Designing a nanobody against an AbrB/MazE/SpoVT family DNA-binding domain-containing protein from Chloroflexota

Target sequence: MERAHQTISGDGLQIPLPLMQRYGLQPGAQVVLELGVEGIRVLPALAHRAKIESRALRHLLRHLGDAVTIEARQREDAWRVTVFASDSLRPIGELIYDLAGDFLEKPSTPLETMRRRAVEVMGDQ
Starting nanobody sequence: QVQLQESGGGSVQAGGSLKLSCAASGRIYRIYLMGWFRQAPGQDREFVATIDRFGDTDYADSVKGRFTISRDNAKNTGYLQMNSLKPEDTAVYYCAAFVRLDESVSLLELYWGQGTQVTVSS

This is the structural model for those sequences.
């Protein structure tokens, strides 16, 4: 683990550019700030979305077991992963994760509903 | 078209080790997720382990600490190192993968291997 000391100013926290570049962060790059009880983590936006996508794929592999297209979008308080069956642009459901990346079952589409919709989409083709 | 081929199965005594391989062949842009499942006679298929393209892993509680999943992206091959094997690990082991066939498409195809038998004698 590497440590660096920085001071917060009126412009906030400044991270030296050479340190950012070692972790693949260039000027103009977007990041996600994960705010928690332990502190603030700075993550590349693409890597964070990709991690949510990986968690959705694990869920889909374990519970659906079919070809999919997924699209992860961040909302104010959650990640929404829209799931599309096969090569269709017709969605079969959504998997919802909080900003920490934990699955939220209640707002997510139930697996049985996704299976049923997947069959309907395949049958229409 | 993608084909997953398992190898490395066989018979071993309890306490022994085996290493399974899953080689993916065909037109592959990227393998997003690889996983292992197993099925014993008269039972439902059971999740064993997954590994994503970033190396993050997930394991079933029954194998955690004894099994290690890994992958070699350059070879499009996944591995399952199985240590401290028990008779209850006896099953046909199946490899699975979510694969994008071409950079220009968003669809992730799901492929399954044919399975490889693992038998653990007491």

All structures and binding effects described here are computed with a predictive model; none has been measured.

The first mutant combines L33S, R53Y and L107F. In the starting design, L33 in CDR1 packs against the target's L57, R58 and L61, R53 in CDR2 only grazes its A50, and L107 in CDR3 lies against A67, V68, S86 and D87. The mutant is predicted to impair binding strongly, so the starting design stays the best so far. The model settles on no reliable placement for any of the three new side chains, so the contacts cannot say which edit does the harm. Swapping greasy L33 for small, polar serine is one plausible contributor.

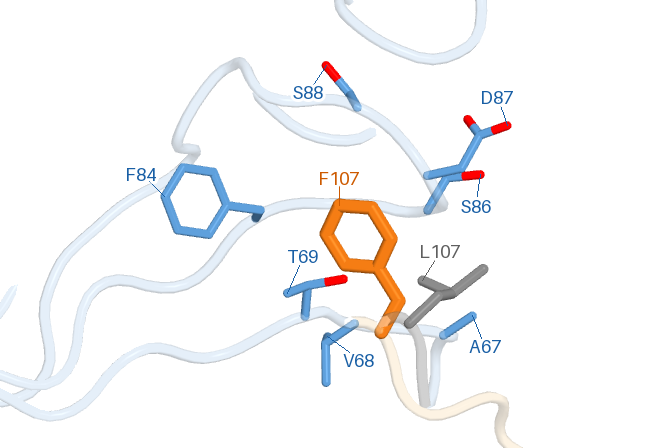
L107F laid onto the earlier design's pose, with the old side chain in gray, the new one in orange and target residues A67, V68, T69, F84, S86, D87 and S88 in blue. Here and below, any dashes link polar atoms that lie close in one sampled model; the text counts only contacts that most of the models share.

The next mutant carries R53L, D56E and L108F. Before the edits, the backbone of D56 in CDR2 hydrogen-bonds to the target's R58, while L108 in CDR3 packs on L57 and shares a backbone hydrogen bond with V68. The mutant is predicted to improve binding, and all three edits are carried forward. E56 now forms salt bridges with the target's K51, R55 and R58, and F108 covers E53, L57 and I70 while its backbone bonds to T69. L53 still only brushes the target, at A50 and S54. The likely gain is a better-placed negative charge together with a larger greasy surface, though the edits are not separated.

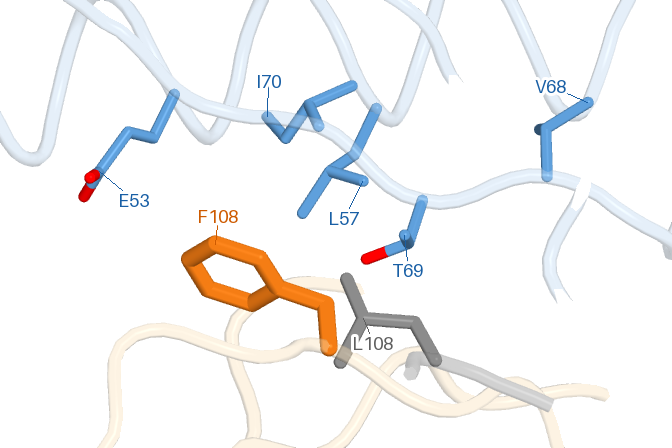
L108F beside target residues E53, L57, V68, T69 and I70.

M34F, G55D and F98Y come next. M34 in CDR1 and G55 in CDR2 have no steady contact with the target, whereas F98 in CDR3 packs on its L57 and L61. This mutant too is predicted to improve binding, and it becomes the best design so far. Y98 keeps the packing and its side chain adds a hydrogen bond to the backbone of V68. Elsewhere, D58 gains a salt bridge with R58. These extra polar contacts may help, but the mutant cannot show which edit matters, and F34 and D55 still make no steady contact.

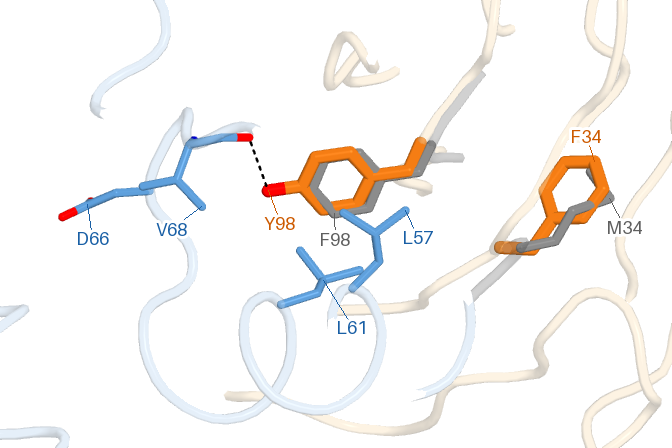
F98Y and M34F, with target residues L57, L61, D66 and V68.

Another mutant brings together D58F, R100A and S106G. D58 in CDR2 packs on and forms salt bridges with the target's R58 and R62; R100 and S106, both in CDR3, merely skim E53 and I70. The set is predicted to destabilize the complex strongly, and none of it is kept. F58 still packs on R58 but loses R62 and both salt bridges, while the other two positions change little. An aromatic ring cannot replace a negative charge between two arginines, which is the likeliest reason.

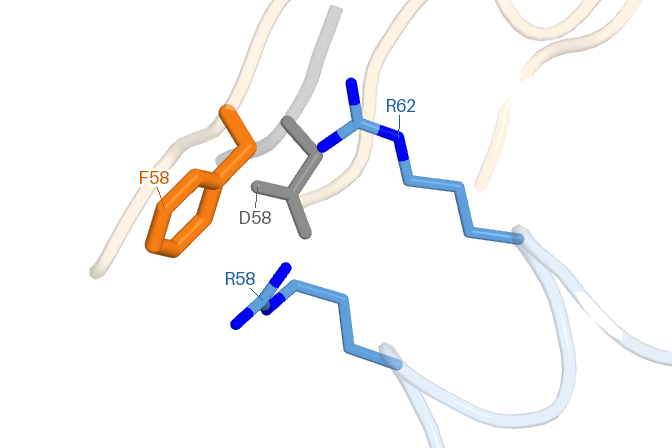
D58F facing target residues R58 and R62.

L33V is then tried alone. L33 still packs on the target's L57, R58 and L61. The edit is predicted to improve binding, and since nothing else changes, the credit is its own; V33 is carried forward. The new side chain touches L57 and R58 but gives up L61, while the backbone of L53 gains a hydrogen bond to S54 and E56 packs on R55. Perhaps the smaller side chain lets neighboring loops settle more closely.

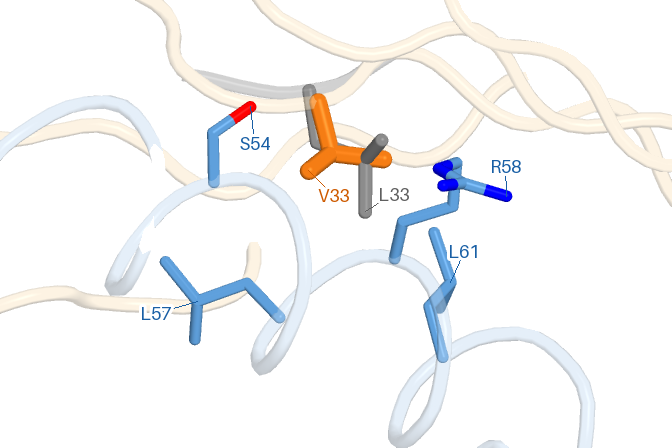
L33V near target residues S54, L57, R58 and L61.

The mutant after that holds G35N, D52Y and S106I. G35 in CDR1 just reaches the target's L61, D52 in CDR2 packs on S54 and R58 and forms a salt bridge with R58, and S106 grazes E53 and I70. The predicted effect is strongly negative, and the edits are dropped. I106 gains packing on T69, I70, E71 and F84, yet V33 loses its contacts with L57 and R58, and F37 loses L61. Since all three replacements are bulkier, they may push the binder out of its better position.

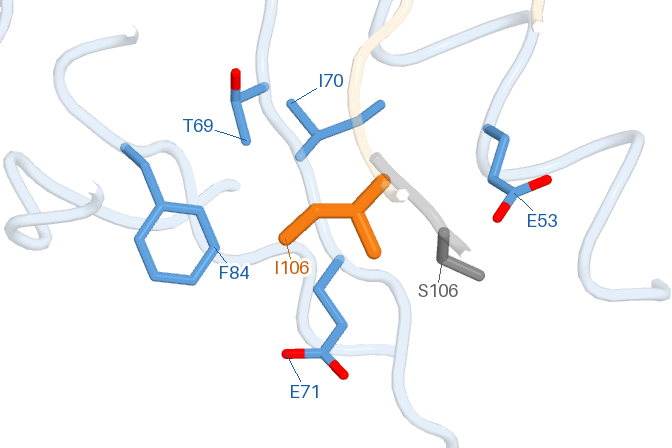
S106I with target residues E53, T69, I70, E71 and F84.

E56W, D58Y and Y98D are combined next. E56 and D58 pair with arginines on the target, E56 with R55 and R58, D58 with R58 and R62; Y98 packs on L57, L61 and V68 and bonds to the backbone of V68. The mutant is predicted to impair binding strongly, and the best design so far is unchanged. No replacement gets a dependable placement, so the contacts leave the cause open. Losing two acids that face arginines is a reasonable suspect.

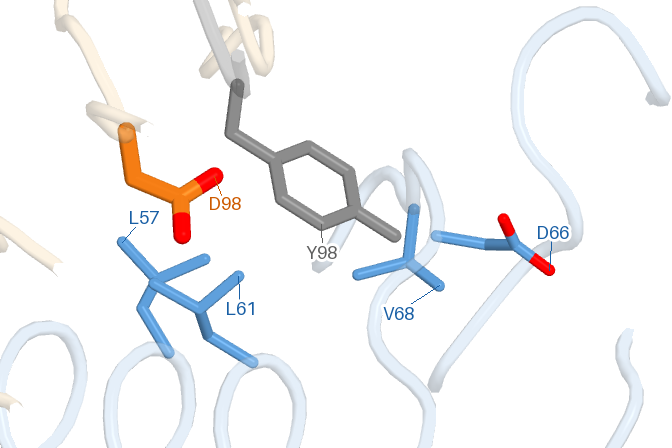
Y98D near target residues L57, L61, D66 and V68.

In the following mutant, F34V, D52T and T57I are made together. F34 and T57 only skim the target, at L61 and R58, while D52 has its packing and salt bridge. The predicted effect is close to neutral, and the edits are not adopted. T52 still packs on S54 and R58 without the salt bridge, and Y32 loses its hydrogen bond to E53. The charge of D52 may therefore matter less than its contacts suggest, unless another edit compensates.

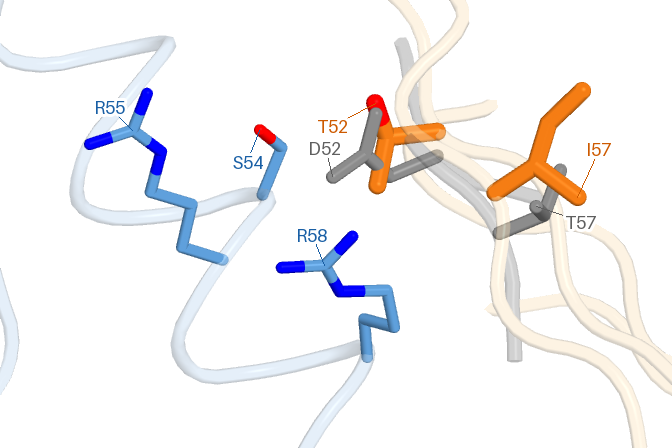
D52T and T57I near target residues S54, R55 and R58.

G35H, Y98F and L110Y form another mutant. G35 sits close to the target's L61, Y98 makes the contacts already described, and L110 in CDR3 packs on L61. The combination is predicted to destabilize the complex strongly and is set aside. H35 now packs on L61 while F37 loses it, F98 keeps L57 and L61 but not V68, and Y110 leaves L61 to pack on and hydrogen-bond with D66. A more polar side chain at 110 may suit this greasy spot poorly, though the three edits remain entangled.

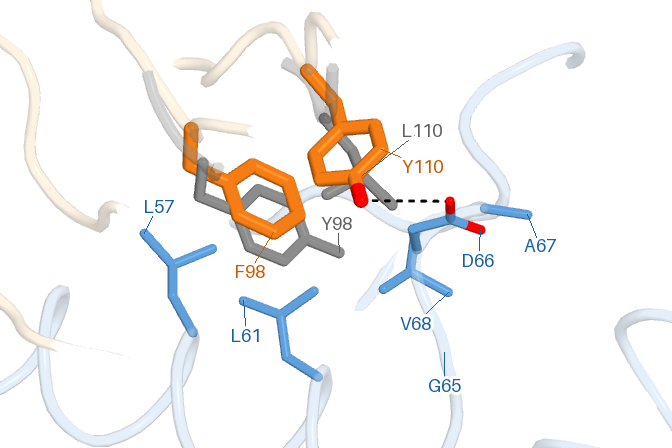
Y98F and L110Y, with target residues L57, L61, G65, D66, A67 and V68.

With F34M, L53R and Y98F, three side chains change again: F34 at the edge of L61, L53 with its backbone hydrogen bond to S54, and Y98 on L57, L61 and V68. Binding is predicted to stay about the same, so the best design so far stands. M34 remains at the edge of L61, R53 loses the backbone bond, and F98 keeps all its packing without the side-chain bond to V68. The aromatic ring at 98 probably matters more than its hydroxyl.

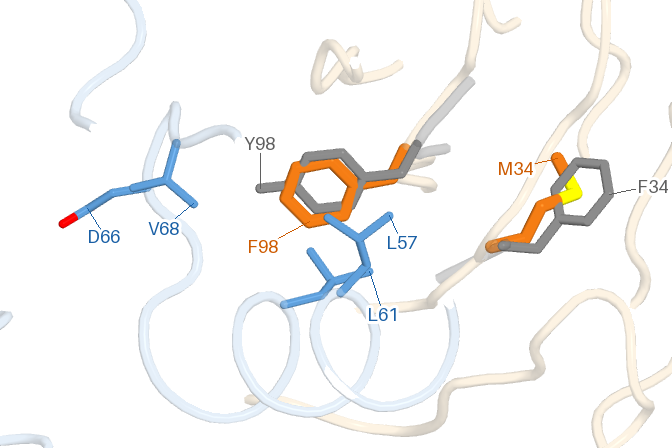
Y98F and F34M, with target residues L57, L61, D66 and V68.

D52W, E56D and F108L follow. D52 and E56 both meet arginines on the target, and F108 packs on E53, L57 and I70 with its backbone bonded to T69. The mutant is predicted to impair binding strongly, and nothing is kept. None of the new side chains is placed reliably, so the contacts do not explain the loss. D56 and L108 were both present in the starting design, which makes the bulk of W52 a natural suspect, but not a proven one.

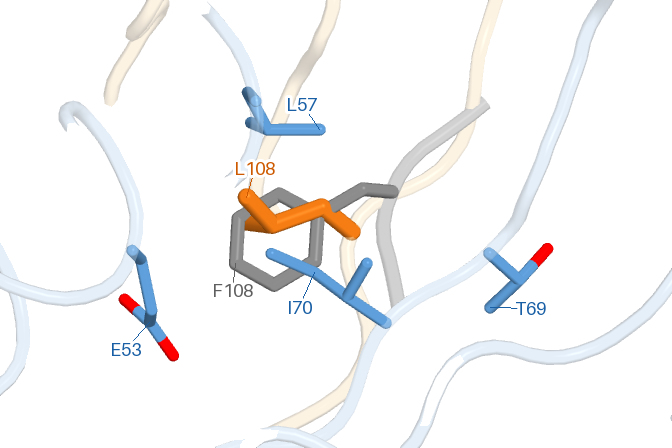
F108L beside target residues E53, L57, T69 and I70.

The next set is Y32G, Y98F and L107S. Y32 in CDR1 packs on the target's A50, E53, S54 and L57 and hydrogen-bonds to E53; L107 now only touches T69 lightly. The mutant is predicted to impair binding, and it is not adopted. G32 has no steady contact, F108 loses E53 and its backbone bond to T69, while F98 keeps its packing and S107 packs on T69. Glycine has no side chain to cover the helix, which probably accounts for much of the loss.

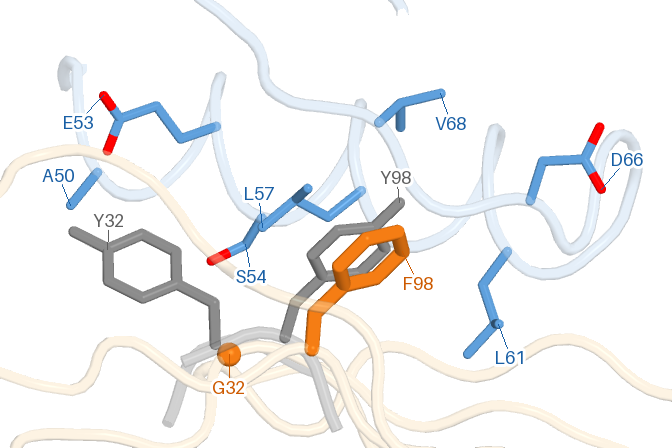
Y98F and Y32G, with target residues A50, E53, S54, L57, L61, D66 and V68.

D52L, E56W and L110Q are tested together, replacing two acids opposite arginines and a leucine on L61. The predicted effect is strongly negative, and the edits are left behind. L52 packs on S54, R55 and R58, W56 packs only on R55, and Q110 touches L61 and G65 while its side chain bonds to the backbone of L64. Contacts are plentiful, but the salt bridges of both acids are gone; the missing charge of E56 is a likely part of the cost.

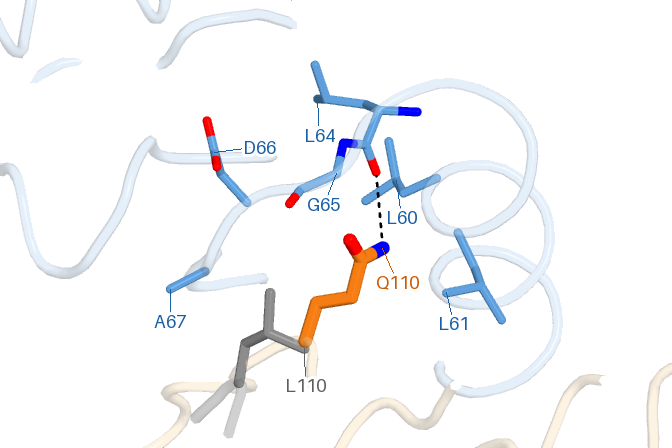
L110Q with target residues L60, L61, L64, G65, D66 and A67.

Y32Q, G35L and F108M make up another mutant, altering two aromatic residues that cover the target's helix and a glycine near L61. It is predicted to impair binding strongly, so the best design so far is retained. Q32 hydrogen-bonds to S54 and to the backbone of A50 but no longer packs. M108 keeps E53 and I70 but loses L57 and the backbone bond to T69, and L35 packs on L61. The loss of two broad aromatic surfaces is a plausible reason.

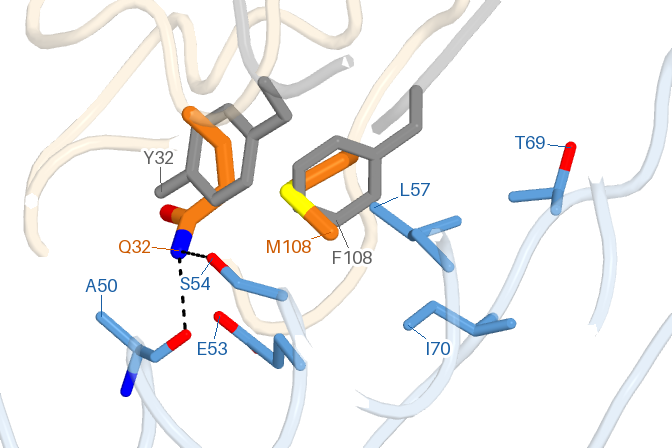
F108M and Y32Q, with target residues A50, E53, S54, L57, T69 and I70.

D55G, Y98F and D102S come as a set. Neither D55 nor D102, in CDR3, has a steady contact with the target, so Y98 is the only one of the three at the interface. Predicted binding is essentially unchanged, and the edits are not carried forward. F98 again packs on L57, L61 and V68 without the side-chain hydrogen bond, which suggests that this bond adds little.

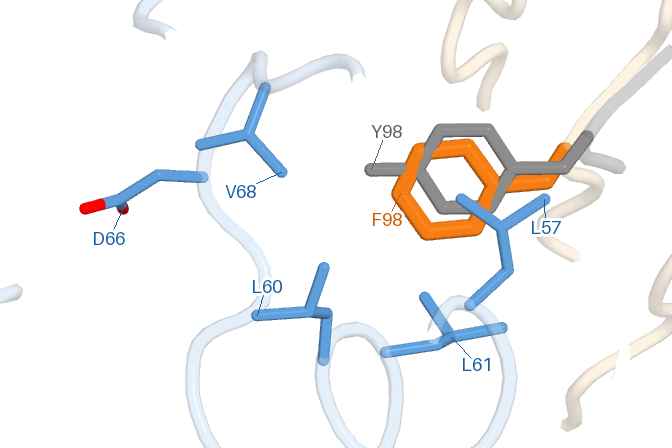
Y98F near target residues L57, L60, L61, D66 and V68.

G35Y, Y59D and F108K are next. G35 lies near L61, the backbone of Y59 in CDR2 hydrogen-bonds to the target's R62, and F108 has its greasy contacts. The mutant is predicted to impair binding and is not kept. Y35 packs on R58 and L61 and bonds to the backbone of L57, D59 only grazes R62, and K108 forms a salt bridge with E53 but loses I70 and the bond to T69. One new charge pair probably does not repay the lost aromatic surface.

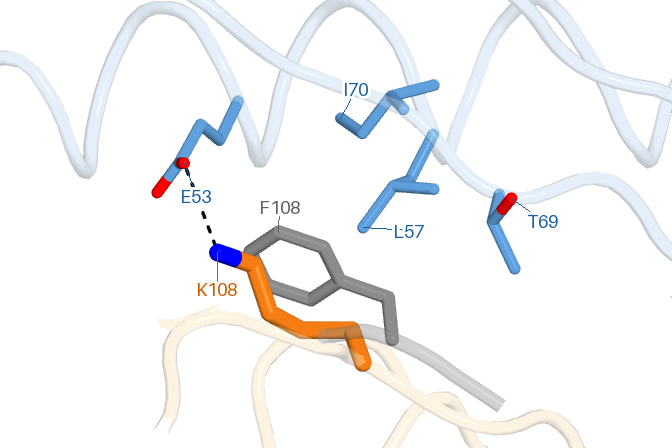
F108K beside target residues E53, L57, T69 and I70.

Y32E, L53V and D58A change a tyrosine beside the target's E53, a leucine whose backbone bonds to S54, and an acid between R58 and R62. The complex is predicted to be destabilized, and the best design so far holds. E32 keeps only L57, V53 loses the backbone bond, and A58 scarcely reaches the two arginines. Charge offers a simple explanation: an acid is added near E53 and another is removed from the arginines.

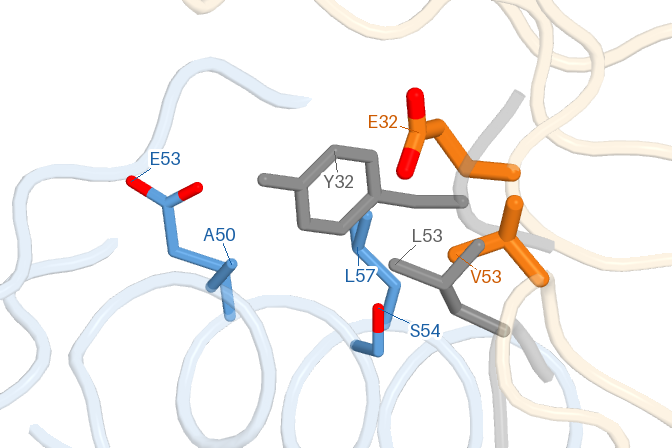
Y32E and L53V, with target residues A50, E53, S54 and L57.

The final mutant contains Y32R, L53S and L110H, at the tyrosine on the helix, the leucine near S54 and the leucine on L61. It is predicted to impair binding, and no edit is retained. R32 keeps all four packing contacts and adds a salt bridge with E53, S53 only skims S54, and H110 moves from L61 to D66. D58 also loses R62. With contacts at 32 so well preserved, the polar histidine at 110 may carry part of the cost, but this is not isolated.

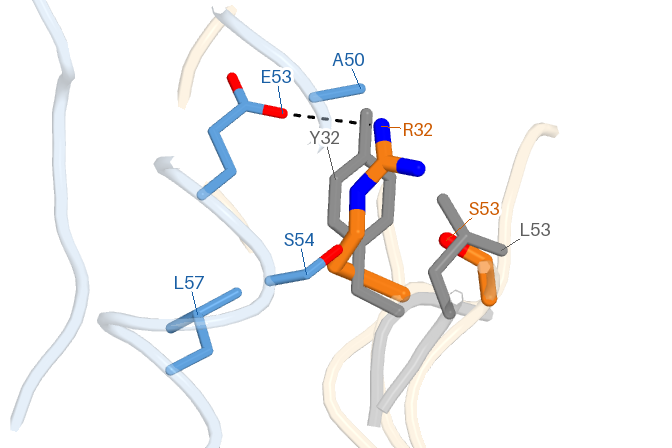
Y32R and L53S, with target residues A50, E53, S54 and L57.

The overall best is therefore the design reached with L33V, which also carries M34F, R53L, G55D, D56E, F98Y and L108F. Compared with the start, its predicted improvement is large.

Final nanobody sequence: QVQLQESGGGSVQAGGSLKLSCAASGRIYRIYVFGWFRQAPGQDREFVATIDLFDETDYADSVKGRFTISRDNAKNTGYLQMNSLKPEDTAVYYCAAYVRLDESVSLFELYWGQGTQVTVSS

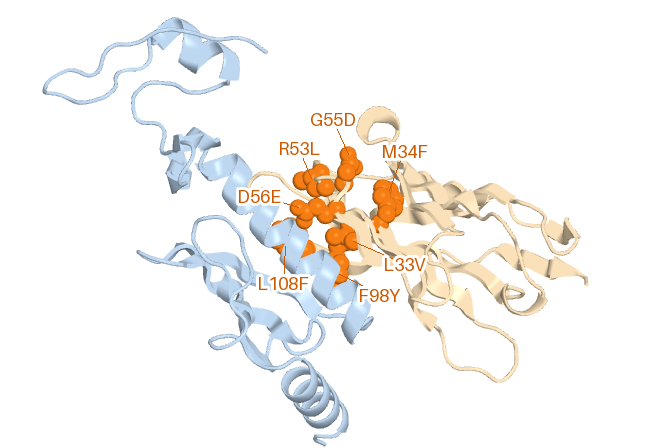
The whole final complex, with the target in pale blue, the binder in pale orange and the side chains that differ from the start as orange spheres.

The predictions favor a binder that covers the greasy face of the target's helix, around L57 and L61, while placing acids against R55, R58 and R62. Position 98 wants an aromatic ring, and tyrosine and phenylalanine look nearly interchangeable. F108 and L110 supply greasy contact, and every replacement tried there from the best design comes in a losing set. Valine at 33 is the clearest lesson, because it was tested alone. E56 and D58 should stay acidic; their substitutes all appear in losing mutants, though always with other edits. D52 seems to tolerate threonine, but tyrosine, tryptophan and leucine there all accompany large losses. Y32 is worth keeping, as glycine, glutamine, glutamate and arginine all come with impaired binding. G35 is best left small, since each larger residue tried there belongs to a losing set. Positions 34, 55, 57 and 102 look more forgiving and offer room for change. The main things to avoid are bulk at 35 and 52, lost acids opposite the arginines, and polar side chains at 108 and 110.